Interviewer: This site on the chromosome partitioning protein ParB mixes greasy side chains with charges and hydrogen-bonding groups, so a binder must cover the former while satisfying the latter.

The target is: MRKQYHFRTVGPDVLVWDAHRLIRLSKSIPPAPVDLRAIAELDENWWFRDGALPTPRALAAHMALVAQADLAFPILLCAEGRVMDGMHRLVKALLDGKTQISAIRFAVTPTPDFINVAAEDLPYPDEDI

The starting 63-residue minibinder is: MPKRPLTPQEEEQLREIEREQGPEKAAKVREVLENGGLLTAEVLRDAGLDEEFIEEFIYLMQR

Structure prediction before any mutation:
């Protein structure tokens, strides 16, 4: 399966995490409920960055992913409570009228795997989850 | 209906499907996308992809 990445801009830097690594690290951490009101990224631009446009087809594709999201899988939060994985699950929880979502919060935010490496320059080896 | 051009992301997704599941199954998925359909678990299942691959593929698309 192709490697996936989480990106976060911090000042002048773009931090990059291997999503497969985040998932592996999370398996030892028990999930706990988190209030959706604590998830600031629900009110921020998430999917339409770097010139990507929210066309009706792009929105339909995300809606399909939301519909297929499985809330049995906890979202991943960094130590500061920011989202590292699970935005489609978050949107599904909102549409379902939930006030909380199951989350795994890292006690210490994992170190980035790369800093300031563009998506096209990242490695994409196959890897099982 | 005329076939719609696929985006670079959709072409990349089809290359991954072809690599892991074979060219026949990837061609079935391509036909659905080119005819205006969406890349869903049901489409992948109807194309004959392995259920374990489908679950992981969809999960990894959910970024």
């Amino acid at each position: 399966m192709r490697k996936q990445y989480h990106f976060r801009t911090v000042g002048p830097d773009v931090l990059v995490w291997d999503a497969h690594r985040l998932i592996r690290l999370s398996k030892s951490i028990p999930p706990a409920p988190v209030d959706l009101r604590a998830i600031a990224e629900l009110d921020e631009n998430w999917w339409f960055r770097d010139g990507a446009l929210p066309t009706p087809r792009a929105l339909a594709a995300h809606m399909a992913l939301v519909a297929q999201a499985d809330l049995a899988f906890p979202i991943l939060l960094c130590a500061e409570g920011r989202v590292m994985d699970g935005m489609h699950r978050l949107v599904k929880a909102l549409l379902d009228g939930k006030t909380q979502i199951s989350a795994i919060r890292f006690a210490v935010t994992p170190t980035p795997d790369f800093i300031n490496v563009a998506a096209e320059d990242l490695p994409y080896p196959d890897e099982d989850i | 209906m005329p076939k719609r051009p696929l985006t670079p992301q959709e072409e990349e997704q089809l290359r991954e499907i072809e690599r892991e599941q074979g060219p026949e199954k990837a061609a079935k998925v391509r036909e659905v996308l080119e005819n205006g359909g969406l890349l869903t678990a049901e489409v992948l299942r109807d194309a004959g992809l392995d259920e374990e691959f489908i679950e992981e593929f969809i999960y990894l698309m959910q970024r």

What kind of evidence do we have?

Designer: All structures and binding effects here are computed predictions, not measurements. Each step mutates the binder and is compared with the parent, the best design so far.

Interviewer: Is the L60D variant a poorer binder than the starting design?

Designer: No, it is predicted to bind better, and becomes the parent. In binder helix 4, leucine rests against target M1, Q4, H20 and I129. Aspartate stays against Q4, hydrogen-bonds to it through the backbone, and adds a hydrogen bond to H20. This partly polar spot seems to reward an acceptor, even though binder E12 and E16 lose bonds to target R2.

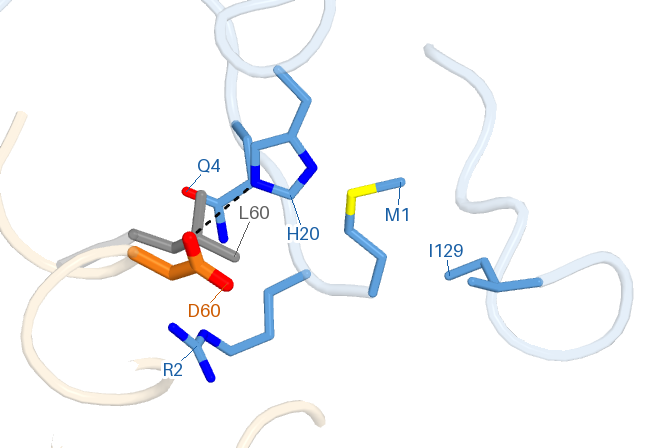
L60D, with the old side chain gray, the new one orange, and target M1, R2, Q4, H20 and I129 blue. In every panel, a dashed line is a polar contact in that particular model; the text goes by what most predictions agree on, which may be fewer bonds.

Interviewer: I'm worried R19K might wreck binding. Should I be?

Designer: No, it is predicted to leave binding about the same, so the parent stays. The arginine in helix 1 forms a salt bridge with target D126, while lysine finds no lasting partner. That bridge apparently contributes little in this parent.

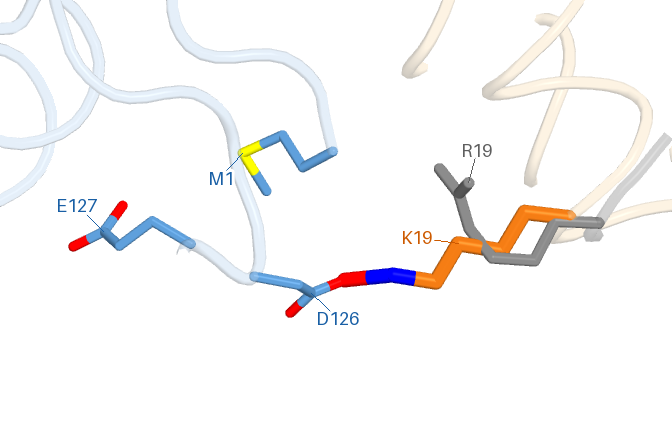
R19K beside target M1, D126 and E127.

Interviewer: If D60E, M61I and Q62Y were adopted, would they be worth keeping?

Designer: No, predicted binding declines sharply. In the parent, D60 bonds to target Q4 and H20, M61 touches target L65, and Q62, just past helix 4, hydrogen-bonds to the L65 backbone. The variant cannot be placed reliably, so its contacts are unknown and no single mutation takes the blame.

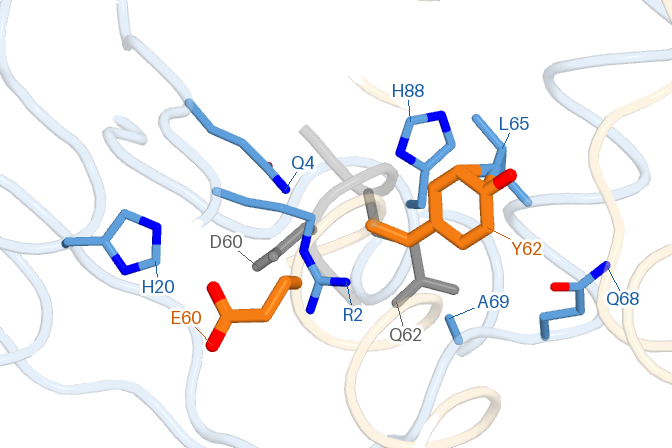
Q62Y and D60E with target Q4, H20, L65, A69 and H88.

Interviewer: I'm tempted to drop the combination E16Q, A41K and M61L. Would I miss a better binder?

Designer: Yes, it binds better in the model and becomes the parent. Q16 in helix 1 trades a salt bridge with target R2 for contact with target M1, while binder E12 picks up that bridge. K41 in helix 3 keeps the backbone hydrogen bond to target Q68 and also lies against it, as a longer side chain can. L61 touches target L65, as methionine does. The credit belongs to the set.

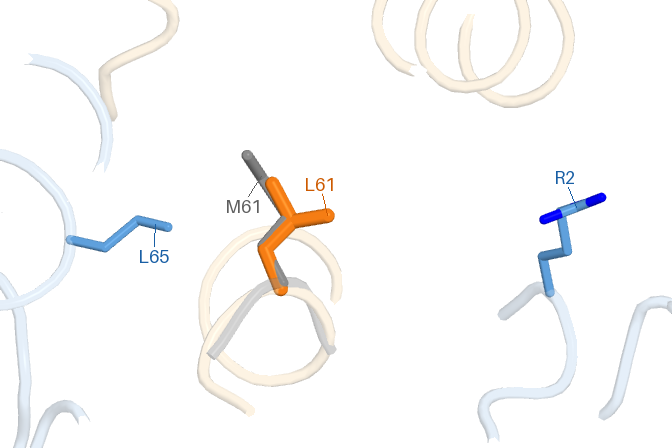
M61L with target R2 and L65.

Interviewer: Is the Q16R variant a poorer binder than this parent?

Designer: Yes, it is predicted to be poorer. Glutamine sits against target M1, whereas arginine holds no steady contact. Binder F53 and F57 also lose M1, and D60 loses target I129. The long, charged side chain may unsettle the packing around that methionine, so Q16 stays.

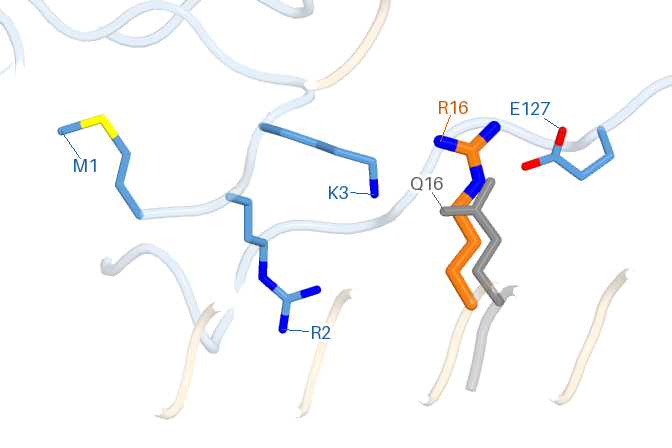
Q16R near target M1, R2, K3 and E127.

Interviewer: Should I worry that D60L might hurt binding?

Designer: Yes, binding is predicted to worsen. The restored leucine touches target M1, H20 and I129, but its side chain cannot hydrogen-bond to H20. Binder R63 also stops nestling against target D85. Extra packing by binder Q16 and E56 apparently fails to compensate, and D60 stays.

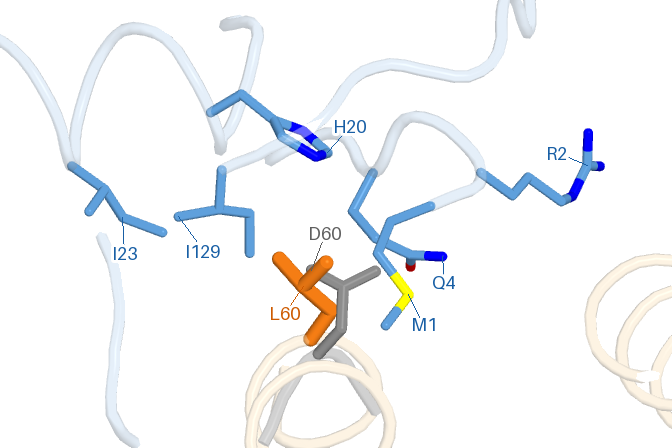
D60L among target M1, Q4, H20, I23 and I129.

Interviewer: If R19K were adopted on the current parent, would it be worth keeping?

Designer: Yes, modelled binding improves, and it is carried forward. Here arginine only forms the salt bridge with target D126, while lysine both bridges and packs against it. Binder R15 gains a bridge to D126 too, and binder R63 gains contact with target Q4 and a backbone hydrogen bond with target M87. The same mutation makes little difference on the earlier parent, so its value seems to depend on the surrounding sequence.

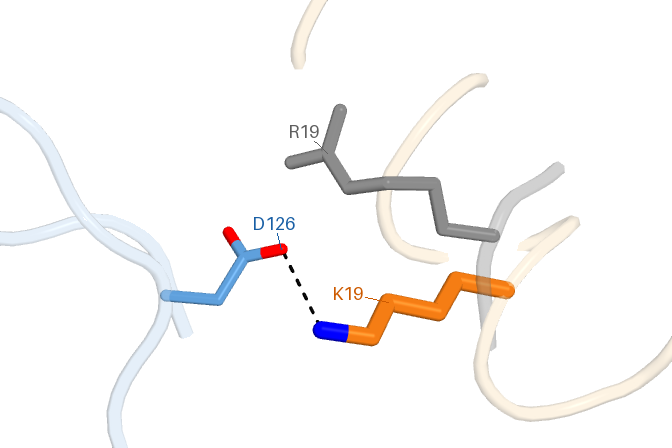
R19K beside target D126.

Interviewer: Would dropping D60I mean missing a better binder?

Designer: No, drop it; predicted binding falls steeply. Isoleucine touches target M1, Q4, H20 and I129, but aspartate's hydrogen bonds to Q4 and H20 disappear, as does binder R63's backbone bond with target M87. Filling this space with hydrocarbon seems a poor substitute for pairing with its polar groups.

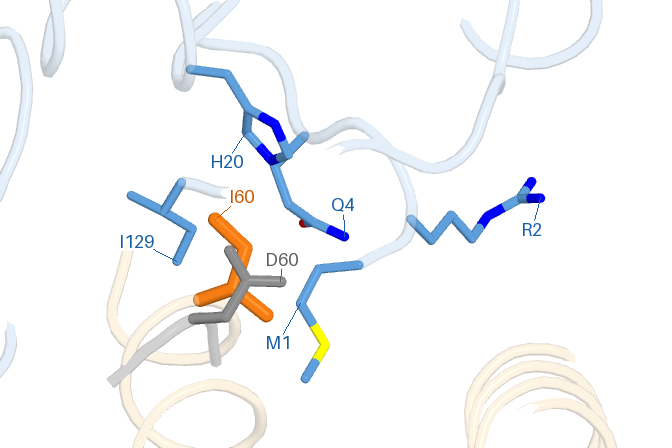
D60I among target M1, R2, Q4, H20 and I129.

Interviewer: Is a variant with E12Q, R15S and E56L a poorer binder than the parent?

Designer: Yes, it is computed to be poorer, and is set aside. In helix 1, Q12 still touches target R2 and removes a negative charge near target D126, but S15 gives up the salt bridge to D126. L56 in helix 4 fits more closely against target M1 and I129. The lost bridge may outweigh those gains, though this step doesn't isolate it.

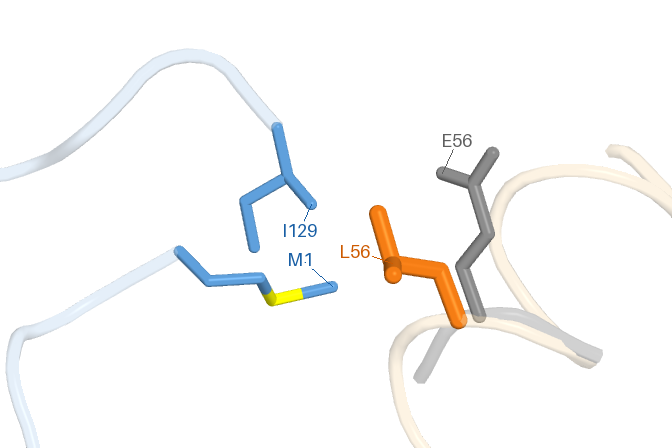
E56L with target M1 and I129.

Interviewer: I'm worried about combining R4F, F57Y and Y59L. Should I be?

Designer: Yes, binding is expected to be far worse. The parent's loop residue R4 lies against target R57 despite their like charges, while in helix 4, F57 meets target M1 and Y59 meets target F73. The variant has no dependable bound arrangement. Disturbed aromatic packing is a possible cause, but there are no new contacts to check that against.

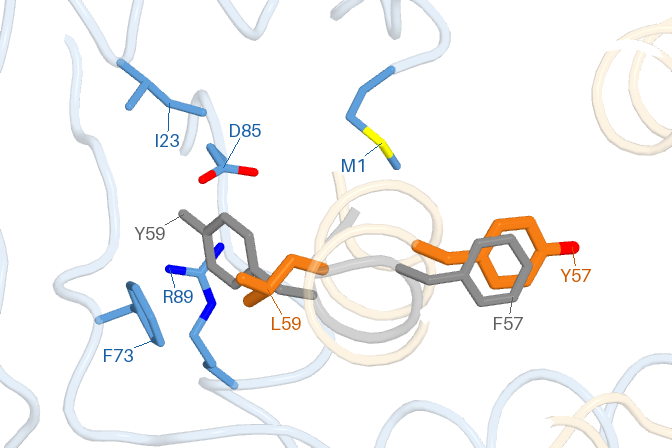
Y59L and F57Y with target M1, I23, F73, D85 and R89.

Interviewer: With K19 now in place, would D60L be worth keeping?

Designer: No, predicted binding declines, this time by a lot. Leucine touches target M1 and H20 but loses target I129 and the hydrogen bonds to Q4 and H20. Binder R63 also loses its packing against target D85 and its backbone bond with target M87, suggesting that aspartate helps seat the binder's tail.

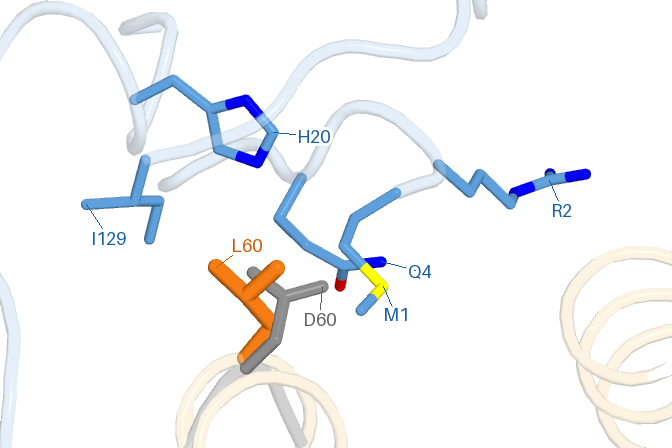
D60L with target M1, R2, Q4, H20 and I129.

Interviewer: I'm tempted to skip E56D. Would I be passing up a better binder?

Designer: No, it is predicted to bind about the same, so E56 stays. Both acids only graze target M1 and I129, so shortening the side chain probably has little to disturb.

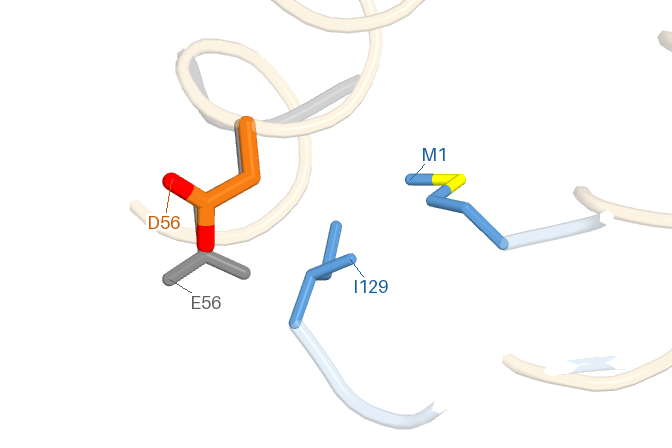
E56D near target M1 and I129.

Interviewer: Does L61N make a poorer binder than the parent?

Designer: Yes, a far poorer one in the prediction. Leucine packs against target L65, whereas asparagine only brushes L65 and target Q4. Binder R63 also loses its hold on target Q4 and M87. Since methionine and leucine both reach L65, this position appears to need a nonpolar side chain of some length.

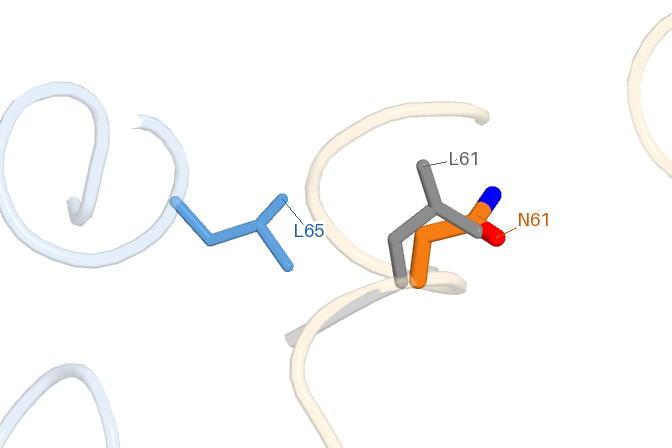
L61N beside target L65.

Interviewer: Should I be concerned about Y59R, D60F and L61F together?

Designer: Yes, modelled binding worsens greatly. These helix 4 mutations replace the residues that touch target F73, bond to target Q4 and H20, and meet target L65. Losing aspartate fits the other results at binder position 60, but without a trustworthy placement the cause stays open.

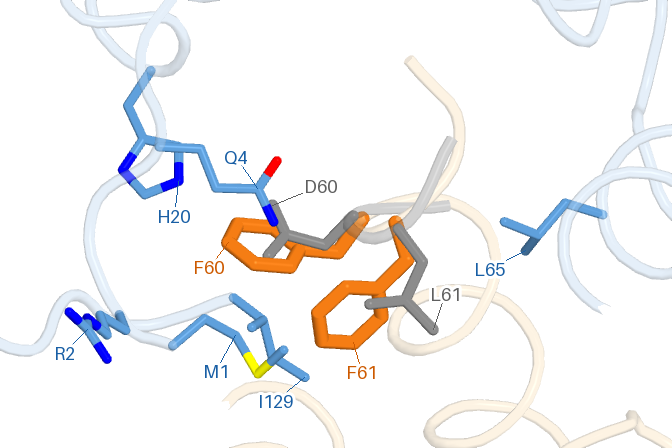
D60F and L61F with target M1, Q4, H20, L65 and I129.

Interviewer: If R63S were adopted, would it earn its place?

Designer: No, computed binding drops heavily. The binder's terminal arginine forms a salt bridge with target D85 and backbone hydrogen bonds with target G86 and M87. Serine keeps only the contact with target Q4. Although serine has the same backbone, those bonds vanish, so the long, positive side chain probably anchors the tail, despite target R89 nearby.

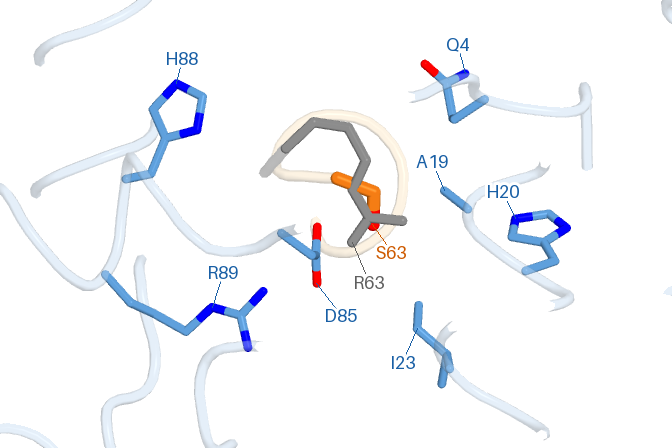
R63S with target Q4, A19, H20, D85, H88 and R89.

Interviewer: Would leaving out the combination T40L, I58W and Y59V mean missing a better binder?

Designer: No, leave it out; predicted binding is much weaker. In the parent, loop residue T40 skims target A64 and Q68, I58 in helix 4 skims target L65 and Q68, and Y59 rests on target F73. Added bulk or the lost ring could be responsible, but the variant's position is too uncertain to tell.

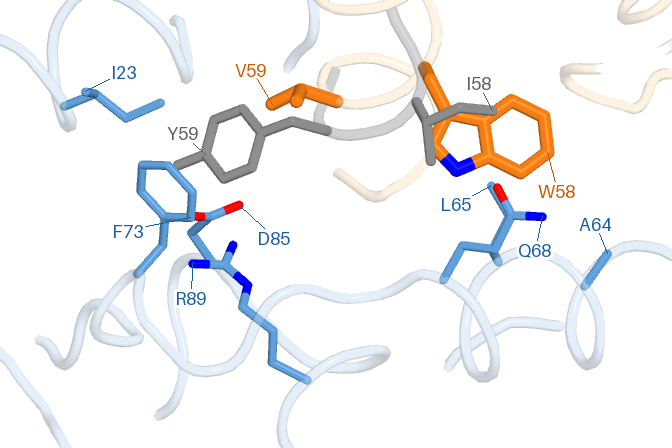
I58W and Y59V with target A64, L65, Q68 and F73.

Interviewer: Which design comes out best overall?

Designer: The one carrying E16Q, R19K, A41K, L60D and M61L. It is predicted to bind far better than the start, with a confidently modelled interface.

Its sequence is: MPKRPLTPQEEEQLRQIEKEQGPEKAAKVREVLENGGLLTKEVLRDAGLDEEFIEEFIYDLQR

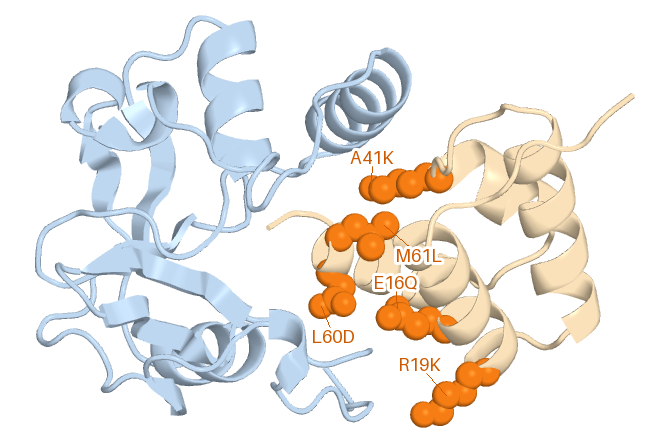
The final complex, with the target pale blue, the binder pale orange, and side chains that differ from the start as orange spheres.

Interviewer: So what does this target want from a binder?

Designer: The predictions favor an interface carried by the end of helix 4 and the tail. That means aspartate at binder position 60 for target Q4 and H20, a nonpolar side chain such as leucine at 61 for target L65, and arginine at 63 for target D85. Binder F57, Y59 and Q62 also make contacts, though they change only in groups, so their individual worth is uncertain.

In helix 1, the predictions favor positive side chains at 15 and 19 facing target D126, and glutamine over arginine at 16 beside target M1. Either acid serves at binder position 56. They argue against a greasy residue at 60, or a short polar one such as asparagine at 61 or serine at 63.